# Refining a nanobody against an L,D-TPase catalytic domain-containing protein

The target is an L,D-TPase catalytic domain-containing protein.

Target sequence: MGSGATPRGVHVVRARFGAGLPPGAVLLGRKFSGEVFDAELGARFPERDWVLSRILWLGGMEPGRNLGGDVDSFRRFIYIHGTPDYEPMGTPASHGCIRMRNDAVIRLFDQVSVGTRVTITD

Starting nanobody, numbered sequentially along the chain: EVQLVESGGGLVQPGRSLTLSCAASGFTVSTYYMGWYRQAPGKQRELVAAIYGVIIVTADSVKGRFTISRDNAKNSIYLQMNSLRPEDTALYYCAAYDFRTSSKEYWGQGTQVTVSS

The two are predicted to dock like this:
């Protein structure tokens, strides 16, 4: 929480959202908004932090590093999620989320379940 | 041309360790979604571990025992397999997915791992 940096270390997938949605589906409050992202929508809201396609909500497994208190990844809403293709990939988003291309996050989503170990490296 | 060449498979006793290697050519491993998959006879191919950017994913069945890693200087990924069990017996494949240009999947031919007394 301090710097808003992406938390490192061992995590698990605690929750998954967006199953079955089309690539680029806009998620708001972890629910499908009814919109699918396109260039016109992106241009209309150029400062908006887009959460697309899928969400993998991470929980930390390392007390004092990513679990508990103000470093707790789950309480910080640390997601792996889709983003528009023009965004820098693998770059920390505000509040430490991890952005992926939409087809990449969909592939990852289909290969994991709640409880799958996810490690965030330096 | 993209190529993936696995090596390091073999016959090992339960409880021992083995390291698989996947040498890549035609692309830079640091820019791809890459992973190790395995297929036992009569079963569907399953994810063992994947690496993409800073993200490493490890399947529940091997967590704590198997570790994927990437060596950019050798343009390779590895799978360190510790505490091997008979149920780890499978054909192990290296795979790479190009999300930036072709969206094409690339697969090696696989390397056999057999864990048996």

All structures and effects described here come from computation, and none has been measured in the laboratory.

## CDR2 and the neighbouring CDR1

Step 1 makes the mutation Val54→Phe in CDR2, where the valine rests against target Thr121 and hydrogen-bonds to it through the backbone. The change is predicted to be harmless but brings no gain, so the parent sequence, the best design so far, stays as it is. Phenylalanine loses the packing yet keeps the hydrogen bonds, suggesting that the main chain matters most here.

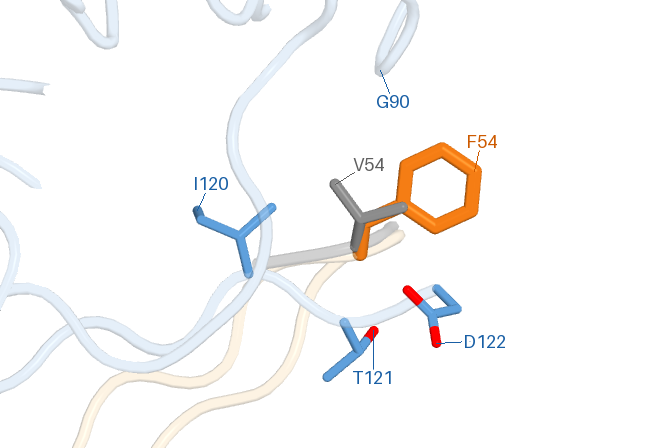
Val54→Phe beside target Ile120 and Thr121, with the old side chain in gray, the new one in orange and target residues in blue. Only one of the repeated predictions is pictured each time, with dashes for its possible hydrogen bonds; the text follows the consensus of the predictions, so the two can differ.

Step 2, Val57→Gln, replaces a side chain lying against target Leu108. It is predicted to weaken binding greatly and is discarded. The variant cannot be placed reliably on the target, but a plausible cause is the cost of burying a polar amide against a hydrophobic surface.

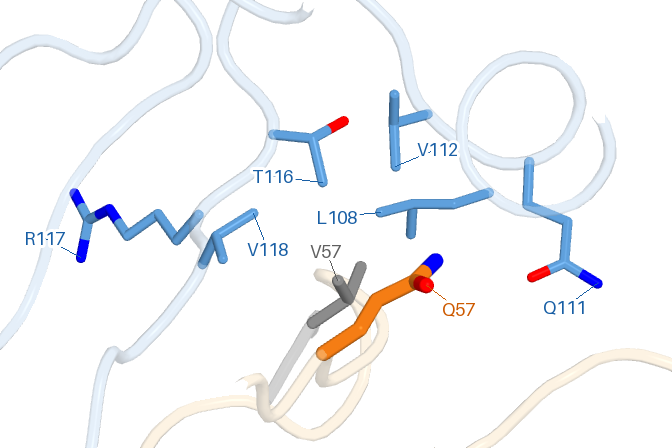
Val57→Gln near target Leu108, Val112 and Val118.

In step 3, Tyr33→Met alters a CDR1 residue that touches target Met100, Arg107 and Leu108 and hydrogen-bonds to Gln111. Predicted binding is about the same, and tyrosine stays. Methionine contacts only target Ala104, while binder Leu47 loses target Gln111 and binder Tyr52 gains target Gly90. These contacts do not explain why so much can be given up.

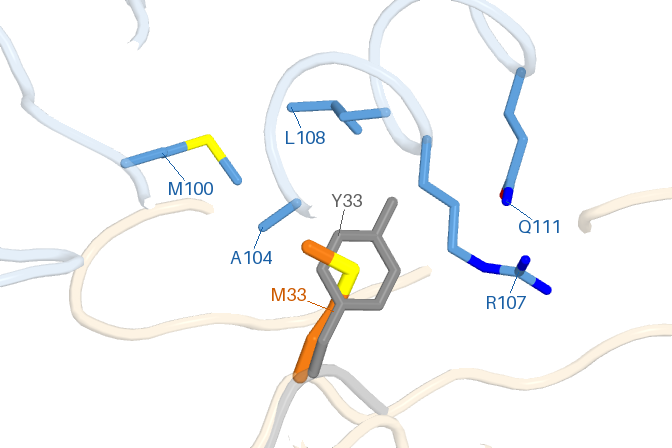
Tyr33→Met among target Met100, Ala104, Arg107, Leu108 and Gln111.

## CDR3 at the target helix, CDR2 at the target strand

Step 4, Glu105→Asp, shortens the CDR3 side chain that forms a salt bridge with target Arg107. This is predicted to be harmless, though it is not adopted. Aspartate preserves the bridge, so charge appears to count for more than exact length.

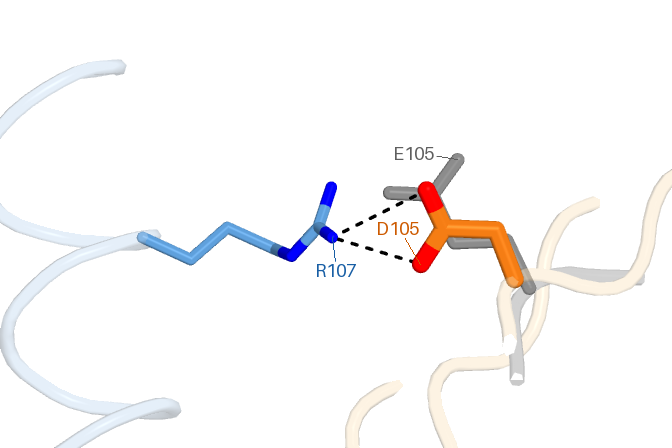
Glu105→Asp opposite target Arg107.

Step 5 combines Val54→Gln, at the contact with target Thr121, and Glu105→Trp, at the salt bridge to target Arg107. The pair is predicted to be very harmful and is dropped. No dependable model of the complex emerges. Tryptophan cannot supply the negative charge, which may contribute, but the effects of the two mutations cannot be separated.

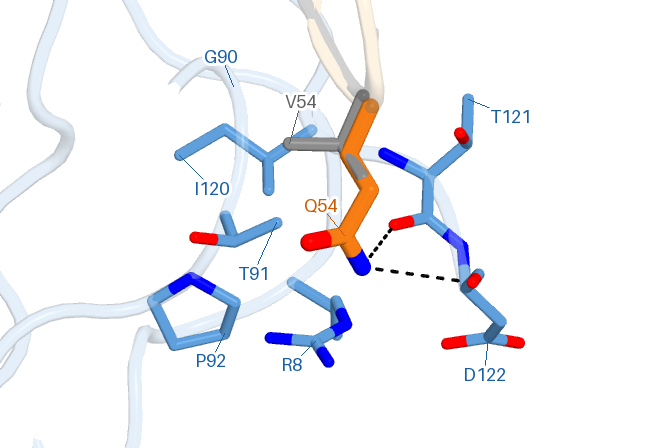
Val54→Gln near target Gly90, Ile120, Thr121 and Asp122.

Step 6 introduces Thr58→Asp where the binder backbone hydrogen-bonds to that of target Arg117. The mutation is predicted to strengthen binding and enters the parent sequence. The backbone bond persists, while binder Lys63 loses contact with Arg117. A negative charge near the arginine may be favorable, although no salt bridge appears in the model.

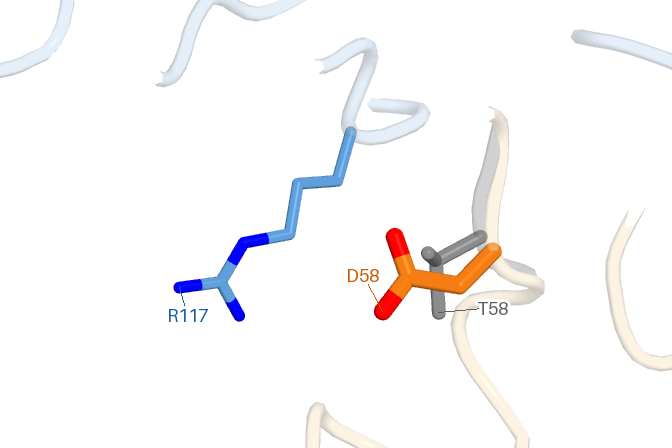
Thr58→Asp alongside target Arg117.

Step 7 pairs Val54→Leu with Phe99→Ala. In the current parent, Val54 touches target Ile120 and Thr121, while Phe99 covers target Asp103, Ala104 and Arg107 and bonds through its backbone to Arg101. Together the mutations are predicted to leave binding much as it was, and neither is kept. Leucine retains the backbone bonds to Thr121, alanine reaches only Ala104, and binder Leu47 parts from target Gln111. The aromatic ring at position 99 seems dispensable, at least in this combination.

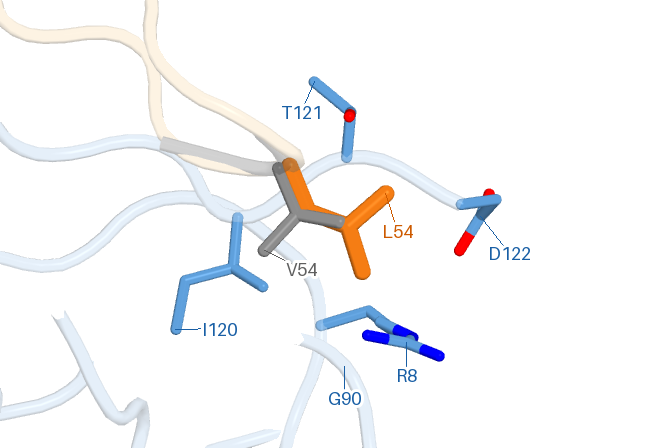
Val54→Leu near target Ile120, Thr121 and Asp122.

In step 8, Tyr52→Arg replaces a CDR2 ring that sits on target Met100 and Ala104. A large loss of binding is predicted, so tyrosine remains. The variant has no trustworthy bound structure. Arginine probably suits this nonpolar patch poorly, and nearby target Arg101 may repel it.

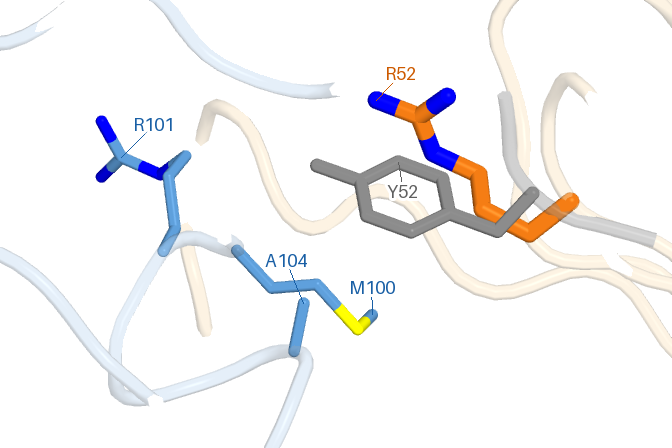
Tyr52→Arg facing target Met100, Arg101 and Ala104.

Step 9, Glu105→Thr, returns to the salt bridge with target Arg107. It is predicted to weaken binding and is set aside. Threonine still hydrogen-bonds to the arginine but carries no charge. Since aspartate is tolerated here, the missing ion pair is the likely reason.

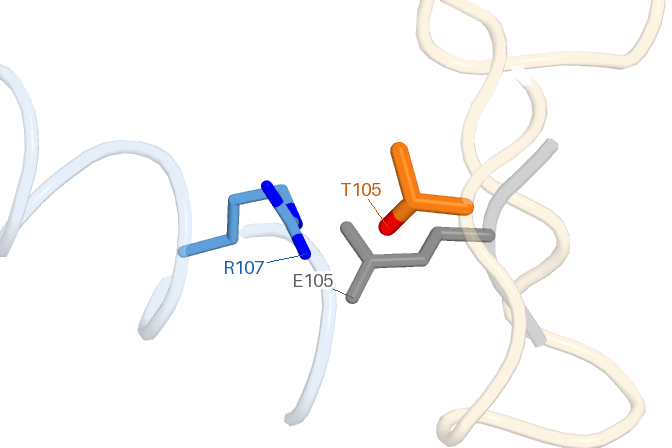
Glu105→Thr opposite target Arg107.

## The hydrophobic patch and its surroundings

Step 10 makes Ile55→Tyr and Tyr97→Phe. The isoleucine nestles among target Ile80, Ile98 and Met100, and the CDR3 tyrosine leans on target Arg107. This combination is predicted to weaken binding severely and is rejected. How the variant would sit is uncertain. Crowding by the larger ring at position 55 is a reasonable suspicion, though the lost hydroxyl at position 97 could also matter.

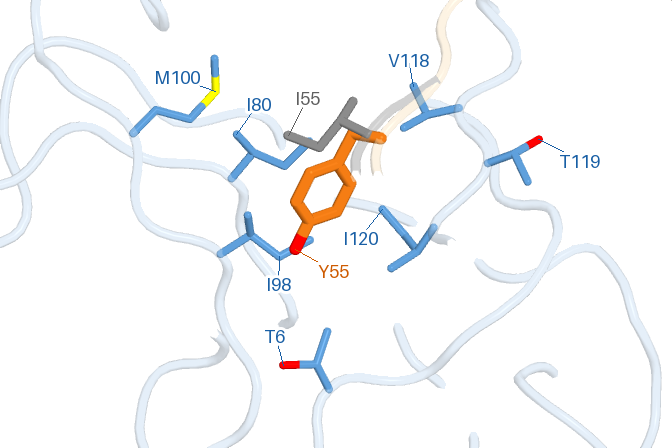
Ile55→Tyr, laid onto the parent's pose, near target Ile80, Ile98 and Met100.

Step 11 couples Ile55→Val, in the same hydrophobic patch, with Ser103→Arg, whose serine hydrogen-bonds to target Asp103. The pair is predicted to be helpful, and both mutations join Asp58 in the parent sequence. Valine touches only target Ile80, the new arginine forms a salt bridge with target Asp103, and binder Arg100 comes against target Arg101. The bridge may outweigh the reduced packing, but neither mutation is tested alone.

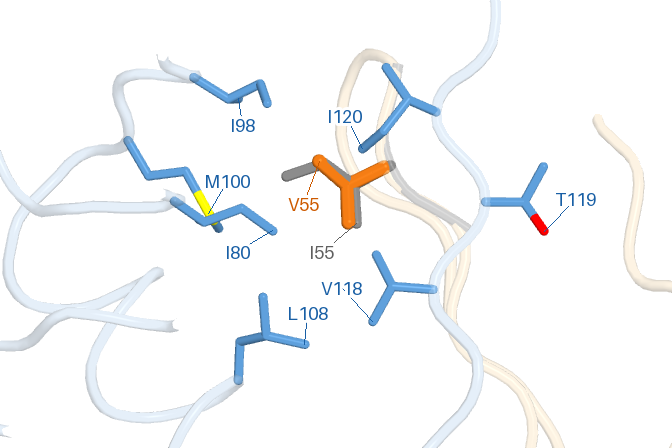
Ile55→Val among target Ile80, Ile98, Met100 and Leu108.

Step 12 is Val54→Ile, at the residue that both touches target Thr121 and pairs with its backbone. With essentially no change in predicted binding, valine is retained. Isoleucine shifts its packing to target Ile120 and keeps the backbone bonds, again suggesting latitude among hydrophobic side chains.

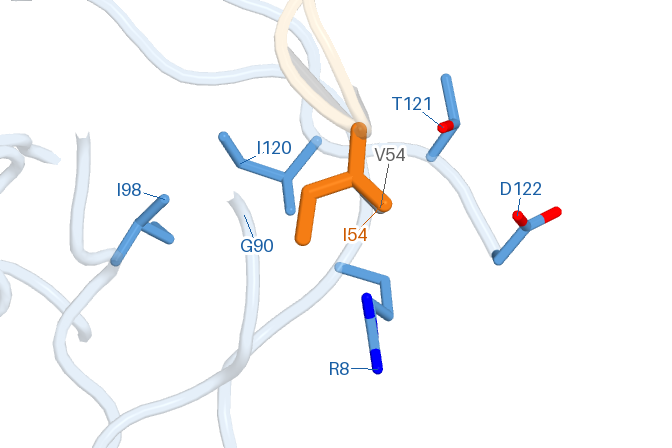
Val54→Ile near target Ile98, Ile120 and Thr121.

## CDR3 and the charged face of the helix

In step 13, Glu105→Ser replaces a glutamate that only grazes target Arg107 in the current model. The mutation is predicted to be harmful and is not carried forward. Serine makes no lasting contact with the target, although binder Ile56 gains packing against target Thr119. The contacts alone explain little, but attraction between opposite charges acts at a distance and may be what is lost.

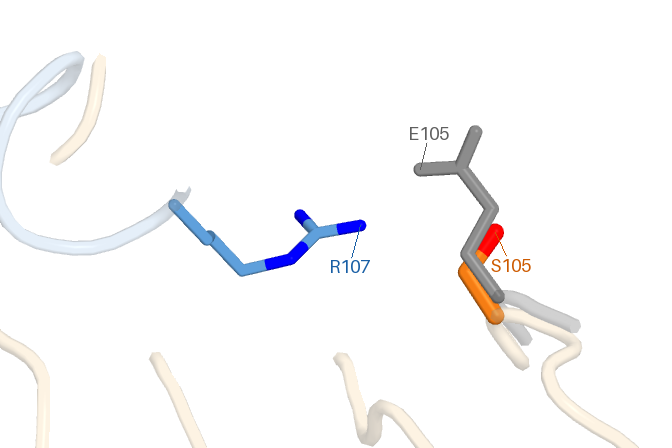
Glu105→Ser opposite target Arg107.

Step 14, Phe99→Val, removes the ring lying across target Asp103, Ala104 and Arg107. Binding is predicted to strengthen, and Val99 becomes part of the parent sequence. Valine keeps the contacts with Asp103 and Ala104, while binder Tyr33 now reaches target Ala104 and binder Arg103 settles against target Asp103. A compact side chain may let its neighbours close in while covering more of the helix than alanine does.

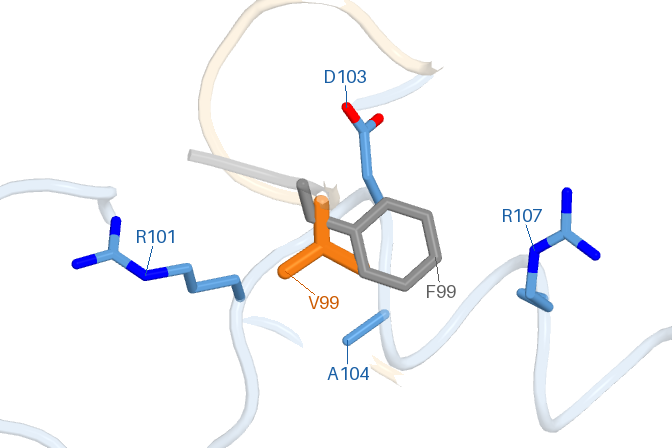
Phe99→Val beside target Arg101, Asp103, Ala104 and Arg107.

Step 15, Arg100→Asp, reverses the charge of a binder residue pressed against the similarly charged target Arg101. The reversal is predicted to be neutral, and the parent keeps arginine. Aspartate forms a salt bridge with Arg101, but binder Asp58 loses packing against target Arg117, as does binder Val99 against target Asp103. The gain and the losses may cancel.

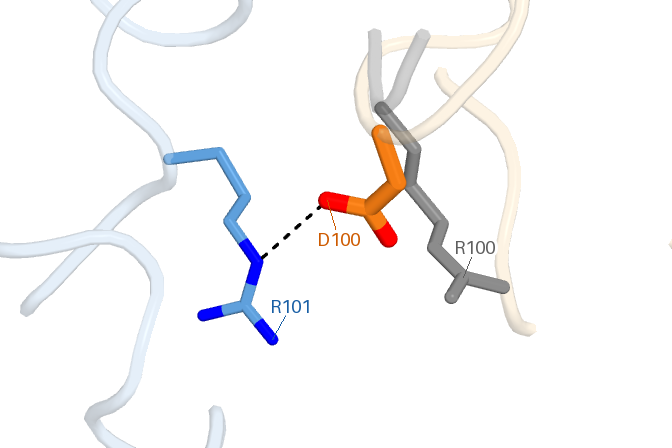
Arg100→Asp next to target Arg101.

In step 16, Tyr97→Gln exchanges the ring that rests on target Arg107 for an amide. It is predicted to be harmless, without improving on the parent, so tyrosine stays. Glutamine still lies against the arginine and adds a hydrogen bond to it, which may compensate for the missing ring.

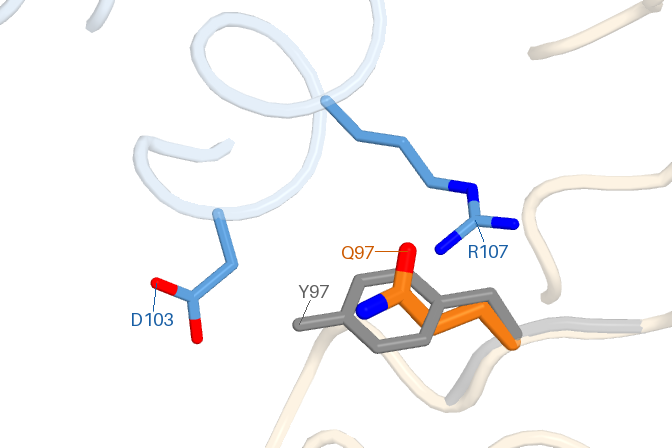
Tyr97→Gln near target Asp103 and Arg107.

## The hydrophobic patch and the helix together

Step 17 joins Val55→Gly, at the contact with target Ile80, to Tyr97→Ile, at the contact with target Arg107. The two are predicted to be very harmful together, and the parent stands. The model gives no reliable binding arrangement. Glycine could leave a cavity and loosen the CDR2 backbone, though a penalty from Ile97 cannot be excluded.

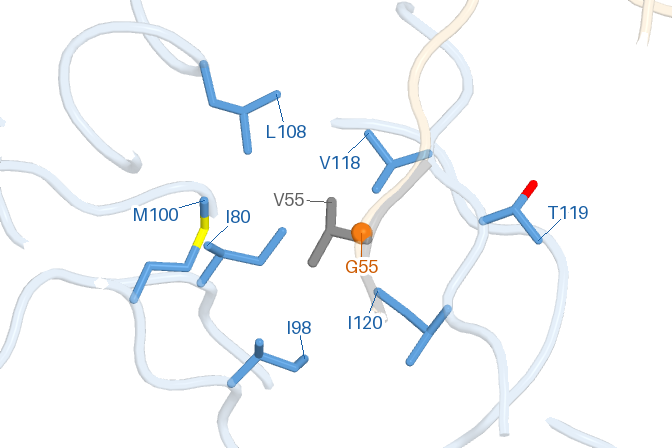
Val55→Gly, laid onto the parent's pose, near target Ile80, Ile98 and Met100.

## The whole interface

The best design carries Ile55→Val, Thr58→Asp, Phe99→Val and Ser103→Arg. It is predicted to bind far more strongly than the starting nanobody, and its interface is modelled with confidence.

Final sequence: EVQLVESGGGLVQPGRSLTLSCAASGFTVSTYYMGWYRQAPGKQRELVAAIYGVVIVDADSVKGRFTISRDNAKNSIYLQMNSLRPEDTALYYCAAYDVRTSRKEYWGQGTQVTVSS

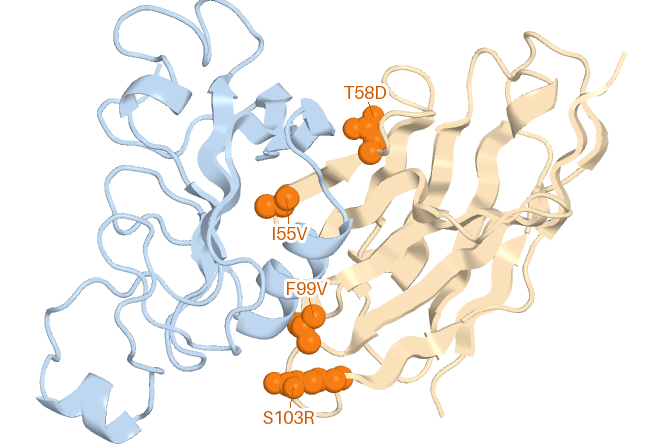
The final complex, with the target in pale blue, the binder in pale orange and side chains that differ from the start as orange spheres.

The predictions favor a binder whose CDR2 runs along a target strand, with the backbones of positions 54, 56 and 58 bonded to target Thr121, Thr119 and Arg117. Position 54 accepts several hydrophobic side chains, and position 58 does better with aspartate than threonine. Beside this pairing, binder Tyr52 covers target Met100 and Ala104, binder Val55 meets target Ile80, and binder Val57 fits against target Leu108, Val112 and Val118. Valine or isoleucine is the supported choice at position 55. Binder Tyr33 and Tyr37 hydrogen-bond to target Gln111, although methionine is tolerated at position 33.

Along the helix, the predictions favor valine at binder position 99 and an acidic residue at 105, facing target Arg107. Arginine at binder position 103, facing target Asp103, is favored in combination with Val55. Binder positions 97 and 100 allow some freedom, accepting glutamine and aspartate respectively.

The changes to avoid, by the same predictions, are arginine at position 52, glutamine at 57 and loss of the negative charge at 105. Tyrosine and glycine at position 55 are also suspect, although each appears only alongside another mutation.